The target was the bacterial UPF0235 protein UR26_C0008G0009.

Target sequence: MAVIFEVKVVPSSGCNKWVMDKSGKLKCYLKSAPERGLANYELISLIAKALKLTKMDVEIVSGQTSRNKKVKVLADIKLSDILEKLGVKDIDLGRQGNILG

Starting nanobody (the binder, numbered sequentially along its chain): DVQLQESGGGSVQAGGSLTLSCTASGLDVRISEMGWYRQAPGKERELIATILYGPLMAYKDSVQGRFIITRDNTGDNTKSTVTLQMNRLKPEDTAVYYCNTRDILTGEETWGQGTRVTVSS

All structures and binding outcomes described here were computational predictions, not measurements.

## Mutant 1: R30P+Y53H+Y59F

Binder R30 in CDR1 grazed target L93 and G94, while in CDR2, Y53 grazed target L100 and Y59 formed a backbone-to-backbone hydrogen bond with target I4. R30P+Y53H+Y59F was predicted to bind about as well as the starting design, which remained the current lead. P30 had no steady contact, H53 brushed target G24, and F59 kept the backbone bond. Binder L105 lost its packing against target D92.

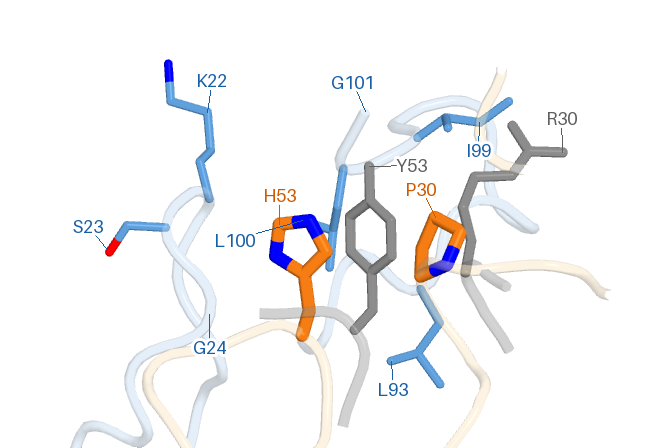
R30P and Y53H near target G24, L93 and L100, with old side chains gray, new ones orange and target residues blue. In every panel, a dashed line is a polar contact in that particular model; the text counts only contacts that most of the models share.

## Mutant 2: T50L

T50L enlarged a CDR2 residue that only brushed target L79. The mutant was predicted to bind worse and was dropped. Leucine packed against target K78 and L79, while binder L105 lost contact with target D92. The extra bulk may have shifted the surrounding interface unfavorably.

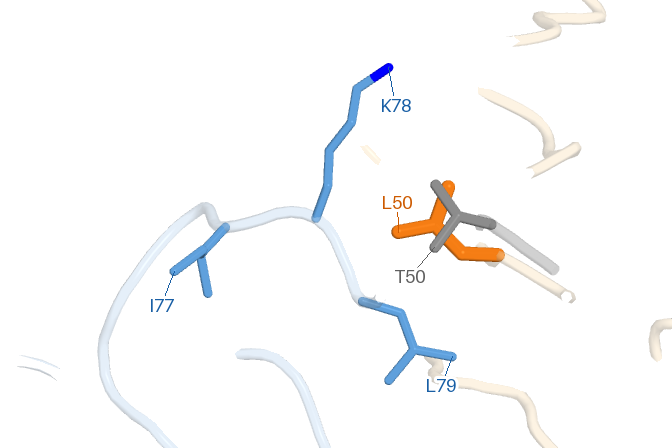
T50L beside target I77, K78 and L79.

## Mutant 3: L56V

Binder L56 in CDR2, which packed among target M20, L26, L79 and L83, was shortened by L56V. Predicted binding was worse, and the current lead stood. No reliable binding arrangement emerged. The short, β-branched valine probably could not reach far enough into this pocket.

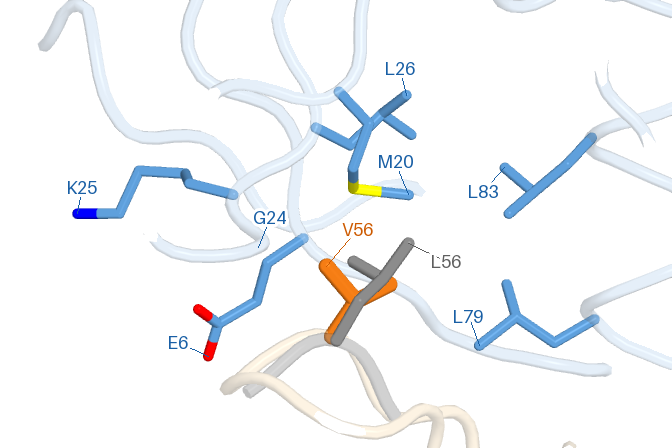
L56V with target M20, L26, L79 and L83.

## Mutant 4: R30H+I31F+M57L

Before R30H+I31F+M57L, binder I31 packed against target D92, binder R30 grazed target L93 and G94, and M57 in CDR2 skimmed target I4, F5, E6 and L79. The mutant was predicted to bind much like the current lead and was not kept. H30 and L57 retained the light contacts, but neither F31 nor binder L105 packed against target D92, suggesting that this packing mattered little.

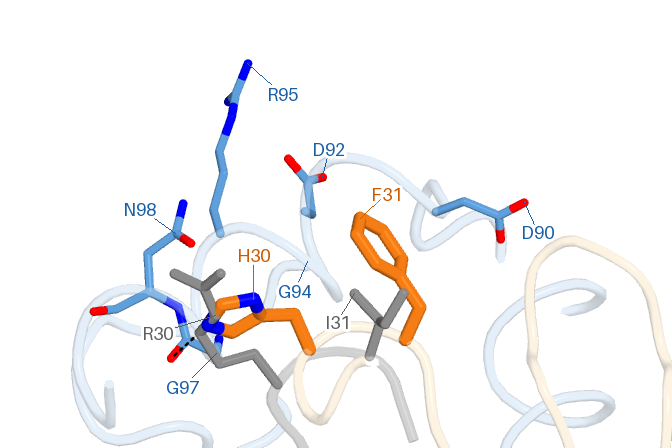
R30H and I31F near target D92, G94 and R95.

## Mutant 5: I31V+L105E+G107R

I31V+L105E+G107R replaced binder I31 and L105, both packed against target D92, and G107, a CDR3 residue without a steady contact. This mutant was predicted to bind better and became the current lead. V31 only grazed target D92 and E105 had no steady partner, but R107 formed salt bridges with target D81 and E84. Pairing a long, positive side chain with this acidic helix was the likeliest benefit, although none of the mutations was tested alone.

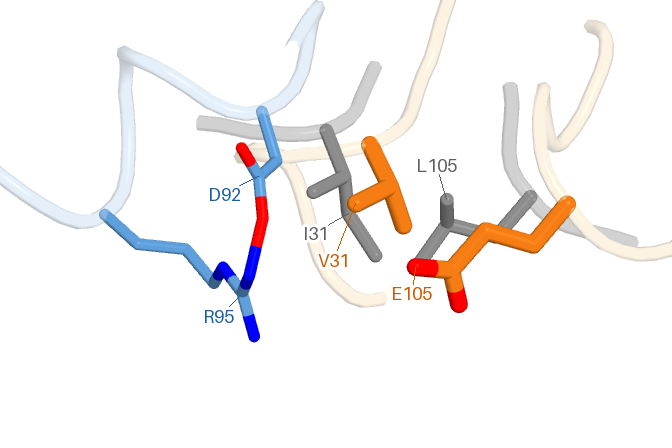
L105E and I31V near target D92 and R95.

## Mutant 6: E33Y

E33Y altered a CDR1 glutamate that packed against target K78 and S80 and hydrogen-bonded to S80 and the backbone of L79 and S80. The mutant was predicted to bind far worse and was discarded. It could not be placed confidently on the target. A carboxylate can accept several hydrogen bonds at the start of a helix, an arrangement that the bulky, neutral tyrosine probably could not reproduce.

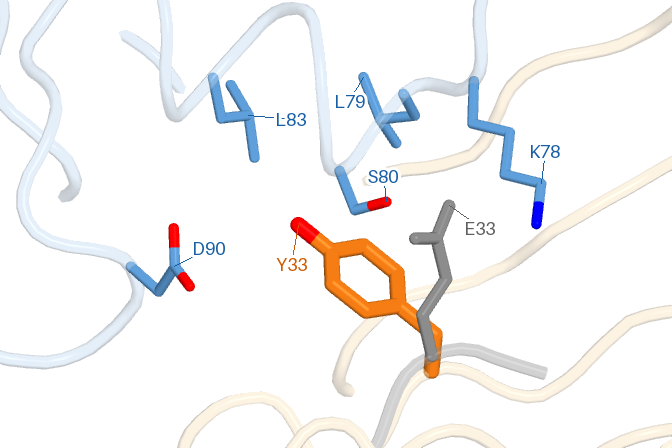
E33Y beside target K78, L79 and S80.

## Mutant 7: N100L

N100L removed a CDR3 amide that hydrogen-bonded to target K78. Predicted binding was about the same, so the current lead was retained. Leucine packed against K78 instead, and binder E46 lost its contact with target M1. The hydrogen bond appeared dispensable, or else the new packing made up for it.

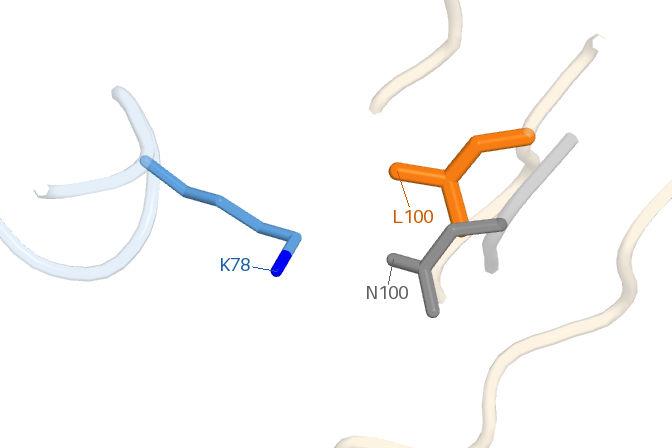
N100L next to target K78.

## Mutant 8: L56Q

L56Q placed a polar side chain where binder L56 had packed among target M20, L26, L79 and L83. It was predicted to bind better and was carried forward. Glutamine still packed against target L26 and L79 and added hydrogen bonds to the backbone of target E6 and L26. Its length and amide tip probably let it reach polar groups that neither leucine nor valine could satisfy. Elsewhere, target R95 gained a salt bridge with binder D28 but also came near the like-charged binder R30.

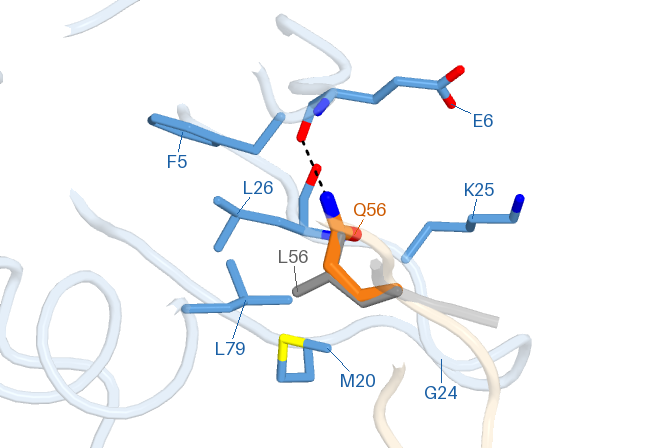
L56Q among target E6, M20, L26 and L79.

## Mutant 9: I104V

In CDR3, I104V trimmed a residue resting against target I91. The mutant was predicted to bind comparably to the current lead and was set aside. Valine packed against target S80 instead, suggesting that either aliphatic side chain could find a partner here.

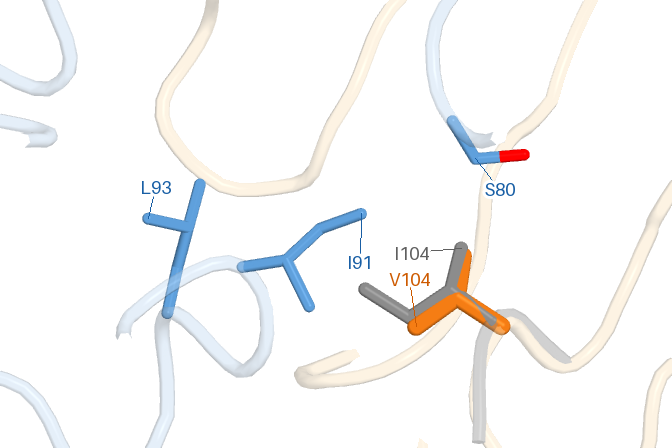
I104V with target S80, I91 and L93.

## Mutant 10: Y59S

Y59S removed the ring of binder Y59, whose backbone paired with that of target I4. Predicted binding was essentially unchanged, as was the current lead. Serine preserved the hydrogen bond, consistent with a main-chain contact that needed no aromatic side chain.

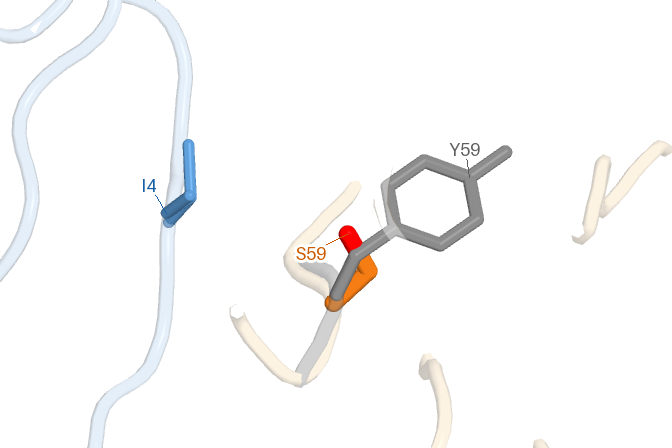
Y59S beside target I4.

## Mutant 11: E33F+Y53R+Q56E

E33F+Y53R+Q56E changed the binder's hydrogen-bonding partner for target L79 and S80 (E33), a residue packed against target G94 (Y53), and the amide bonded to the target backbone at E6 and L26 (Q56). Predicted to bind far worse, the mutant was rejected. Its position on the target was uncertain. Loss of the E33 carboxylate was a plausible cause, given E33Y, but Q56E also removed a hydrogen-bond donor and introduced charge at a largely nonpolar pocket. The individual effects could not be separated.

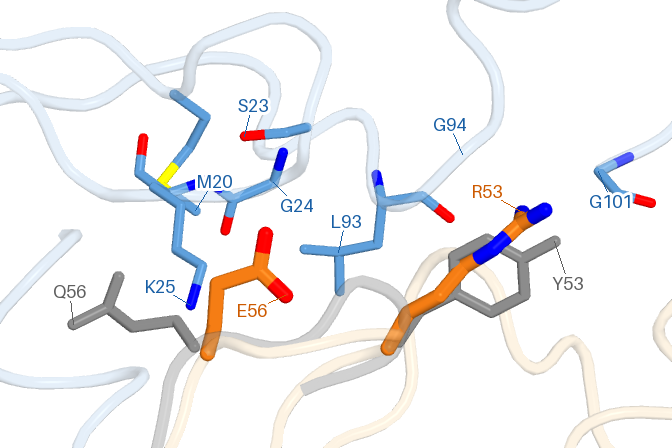
Q56E and Y53R, laid onto the earlier design's pose, near target M20, G24 and G94.

## Mutant 12: Y59F

Y59F, now tested alone, removed the hydroxyl from the binder residue paired with target I4. The mutant was predicted to bind about equally well and was not adopted. The backbone bond persisted, while the salt bridge between binder D28 and target R95 disappeared. Neither that bridge nor the hydroxyl seemed essential.

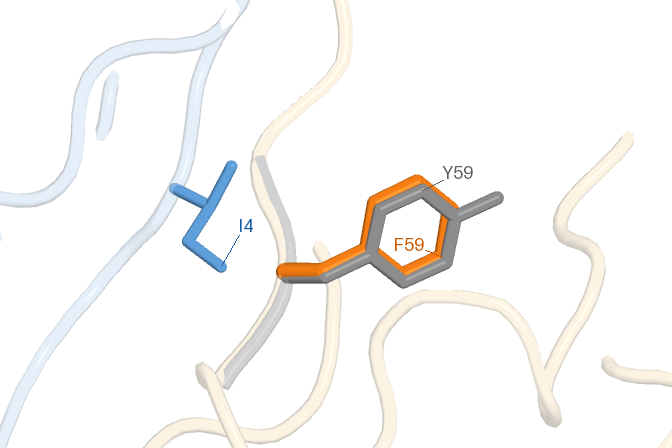
Y59F beside target I4.

## Mutant 13: E33T+G54Y+R102Y

E33T+G54Y+R102Y affected all three CDRs. Binder E33 had hydrogen-bonded to target L79 and S80, and G54 had skimmed target S23, G24 and K25. Binder R102 had packed against target K78, hydrogen-bonded to S80 and formed a salt bridge with D81. Predicted binding was far worse, and the current lead stayed. No dependable complex was obtained. Losing two polar partners of the same target helix was a likely cause, though crowding by Y54 could also have contributed.

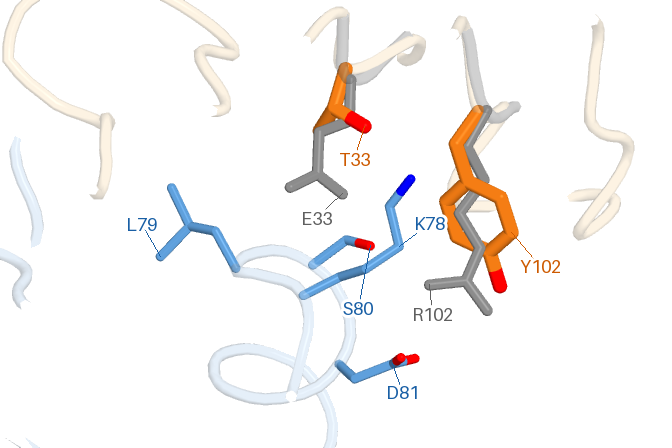
E33T and R102Y, laid onto the earlier design's pose, with target K78, L79, S80 and D81.

## Mutant 14: P55Y+A58V+N100P

Binder P55 lightly touched target S23, G24 and K25, A58 packed against target L79, and N100 hydrogen-bonded to target K78. With P55Y+A58V+N100P, the nanobody was predicted to bind far worse, and the mutations were dropped. There was no trustworthy arrangement from which to read contacts. Added bulk in CDR2 or a proline distorting the base of CDR3 could have been responsible.

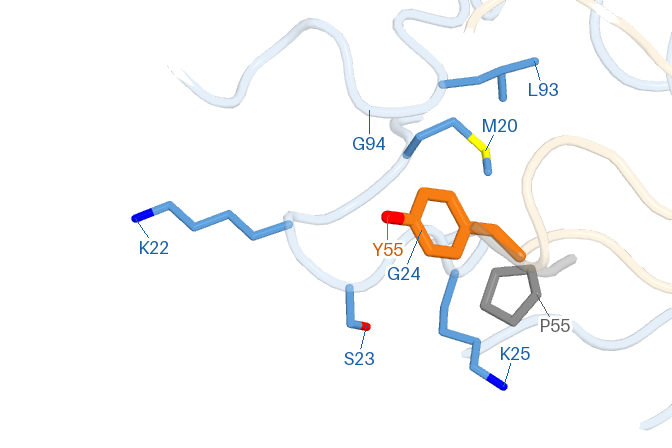
P55Y, laid onto the earlier design's pose, near target S23, G24 and K25.

## Mutant 15: Y53R+G54S+Y59T

Y53R+G54S+Y59T altered CDR2, where Y53 packed against target G94, G54 grazed target S23 to K25, and Y59 paired with target I4. The mutant was predicted to bind worse and was not kept. R53 only brushed target D92, S54 packed against target G24, and T59 kept the backbone bond. Binder T50 gained a hydrogen bond to the target L79 backbone, but binder R30 and V31 lost contact with target R95. Looser packing around target G94 and R95 may have explained the decline, although Y53R was never tested alone.

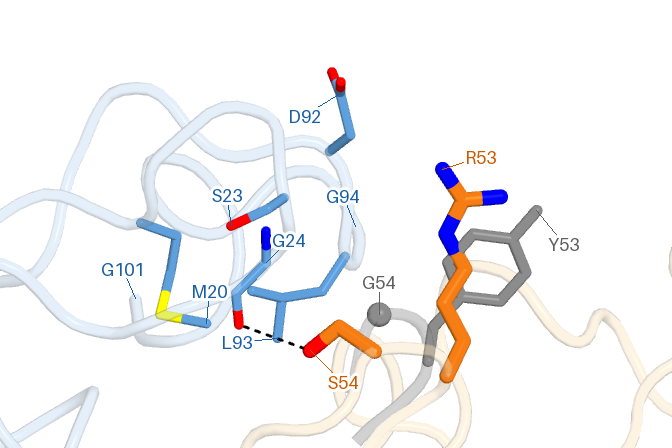
Y53R and G54S near target G24, D92 and G94.

## Mutant 16: R102P

R102P removed the CDR3 arginine that engaged target K78, S80 and D81. This single mutation made predicted binding far worse and was discarded. The nanobody could no longer be positioned with confidence. Proline could supply neither the side-chain hydrogen bond nor the salt bridge, and it may also have distorted the loop.

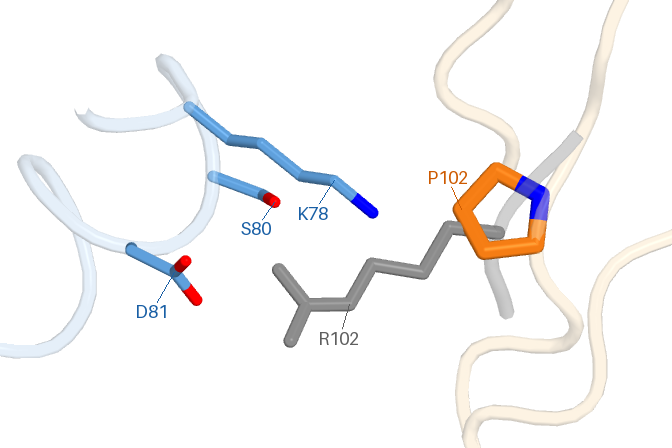
R102P with target K78, S80 and D81.

## Mutant 17: G54S

G54S alone added a small side chain where the binder skimmed target S23, G24 and K25. The mutant was predicted to bind about as well as the current lead, which was retained. Serine packed against target G24 and hydrogen-bonded to its backbone, and binder Y37 gained packing against target K78. These contacts brought no evident benefit, but the result suggested that G54S by itself had not caused the decline of mutant 15.

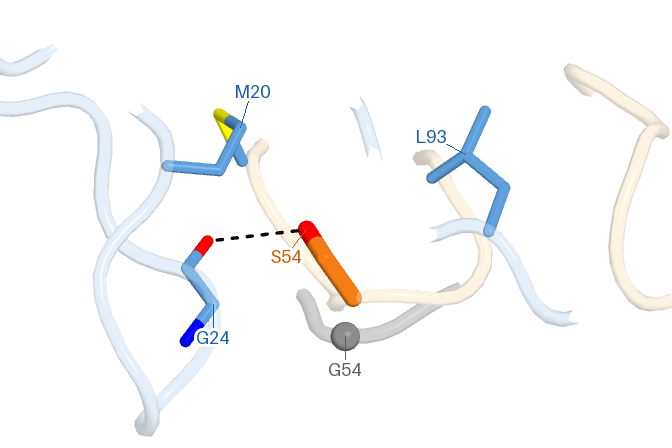
G54S near target M20, G24 and L93.

## Mutant 18: Y59I

Y59I put a β-branched, nonpolar residue at the binder position paired with target I4. The mutant was predicted to bind better and became the current lead. The backbone bond remained. In the binder framework, Y37 exchanged its hydrogen bond to target K78 for packing, and L47 lost contact with that lysine. These contacts did not clearly explain the gain. Isoleucine may have favored the extended backbone needed for strand pairing, although threonine, also β-branched, had not rescued mutant 15.

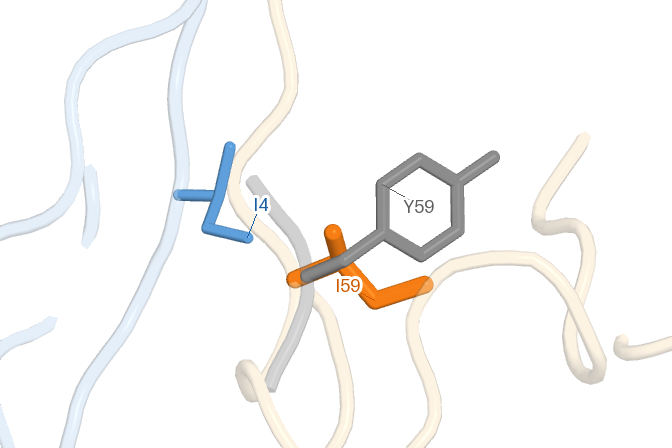
Y59I beside target I4.

## Final design and target preferences

The best design was mutant 18, which carried I31V+L56Q+Y59I+L105E+G107R. It was predicted to bind far better than the starting nanobody, with a confidently modelled interface.

Final sequence: DVQLQESGGGSVQAGGSLTLSCTASGLDVRVSEMGWYRQAPGKERELIATILYGPQMAIKDSVQGRFIITRDNTGDNTKSTVTLQMNRLKPEDTAVYYCNTRDIETREETWGQGTRVTVSS

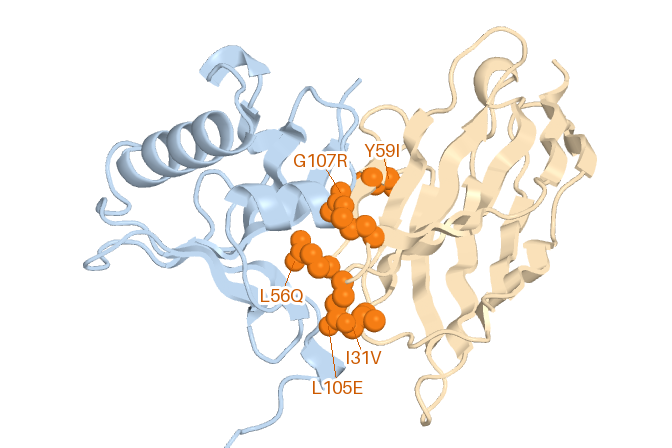
The final complex, with the target pale blue, the binder pale orange and side chains that differ from the start as orange spheres.

The predictions favored charged, hydrogen-bonding partners for the target segment from K78 to E84. On the binder, these were a glutamate at 33 for the start of the helix, an arginine at 102 for target S80 and D81, and probably an arginine at 107 for target D81 and E84. Binder E109 formed a salt bridge with target K78 but was never varied.

In CDR2, the predictions favored glutamine at 56, which combined pocket packing with hydrogen bonds to the target backbone. Position 59 paired with target I4 through its main chain and tolerated several side chains, with isoleucine faring best. Binder L52 and A58 covered target L79, and framework D61 engaged target A2 and K72, though their individual contributions were untested.

The predictions argued against tyrosine at binder position 33, proline at 102, the shorter valine at 56 and the bulkier leucine at 50. Modest changes at 54, 100 and 104 were tolerated, but added contacts alone did not ensure better predicted binding.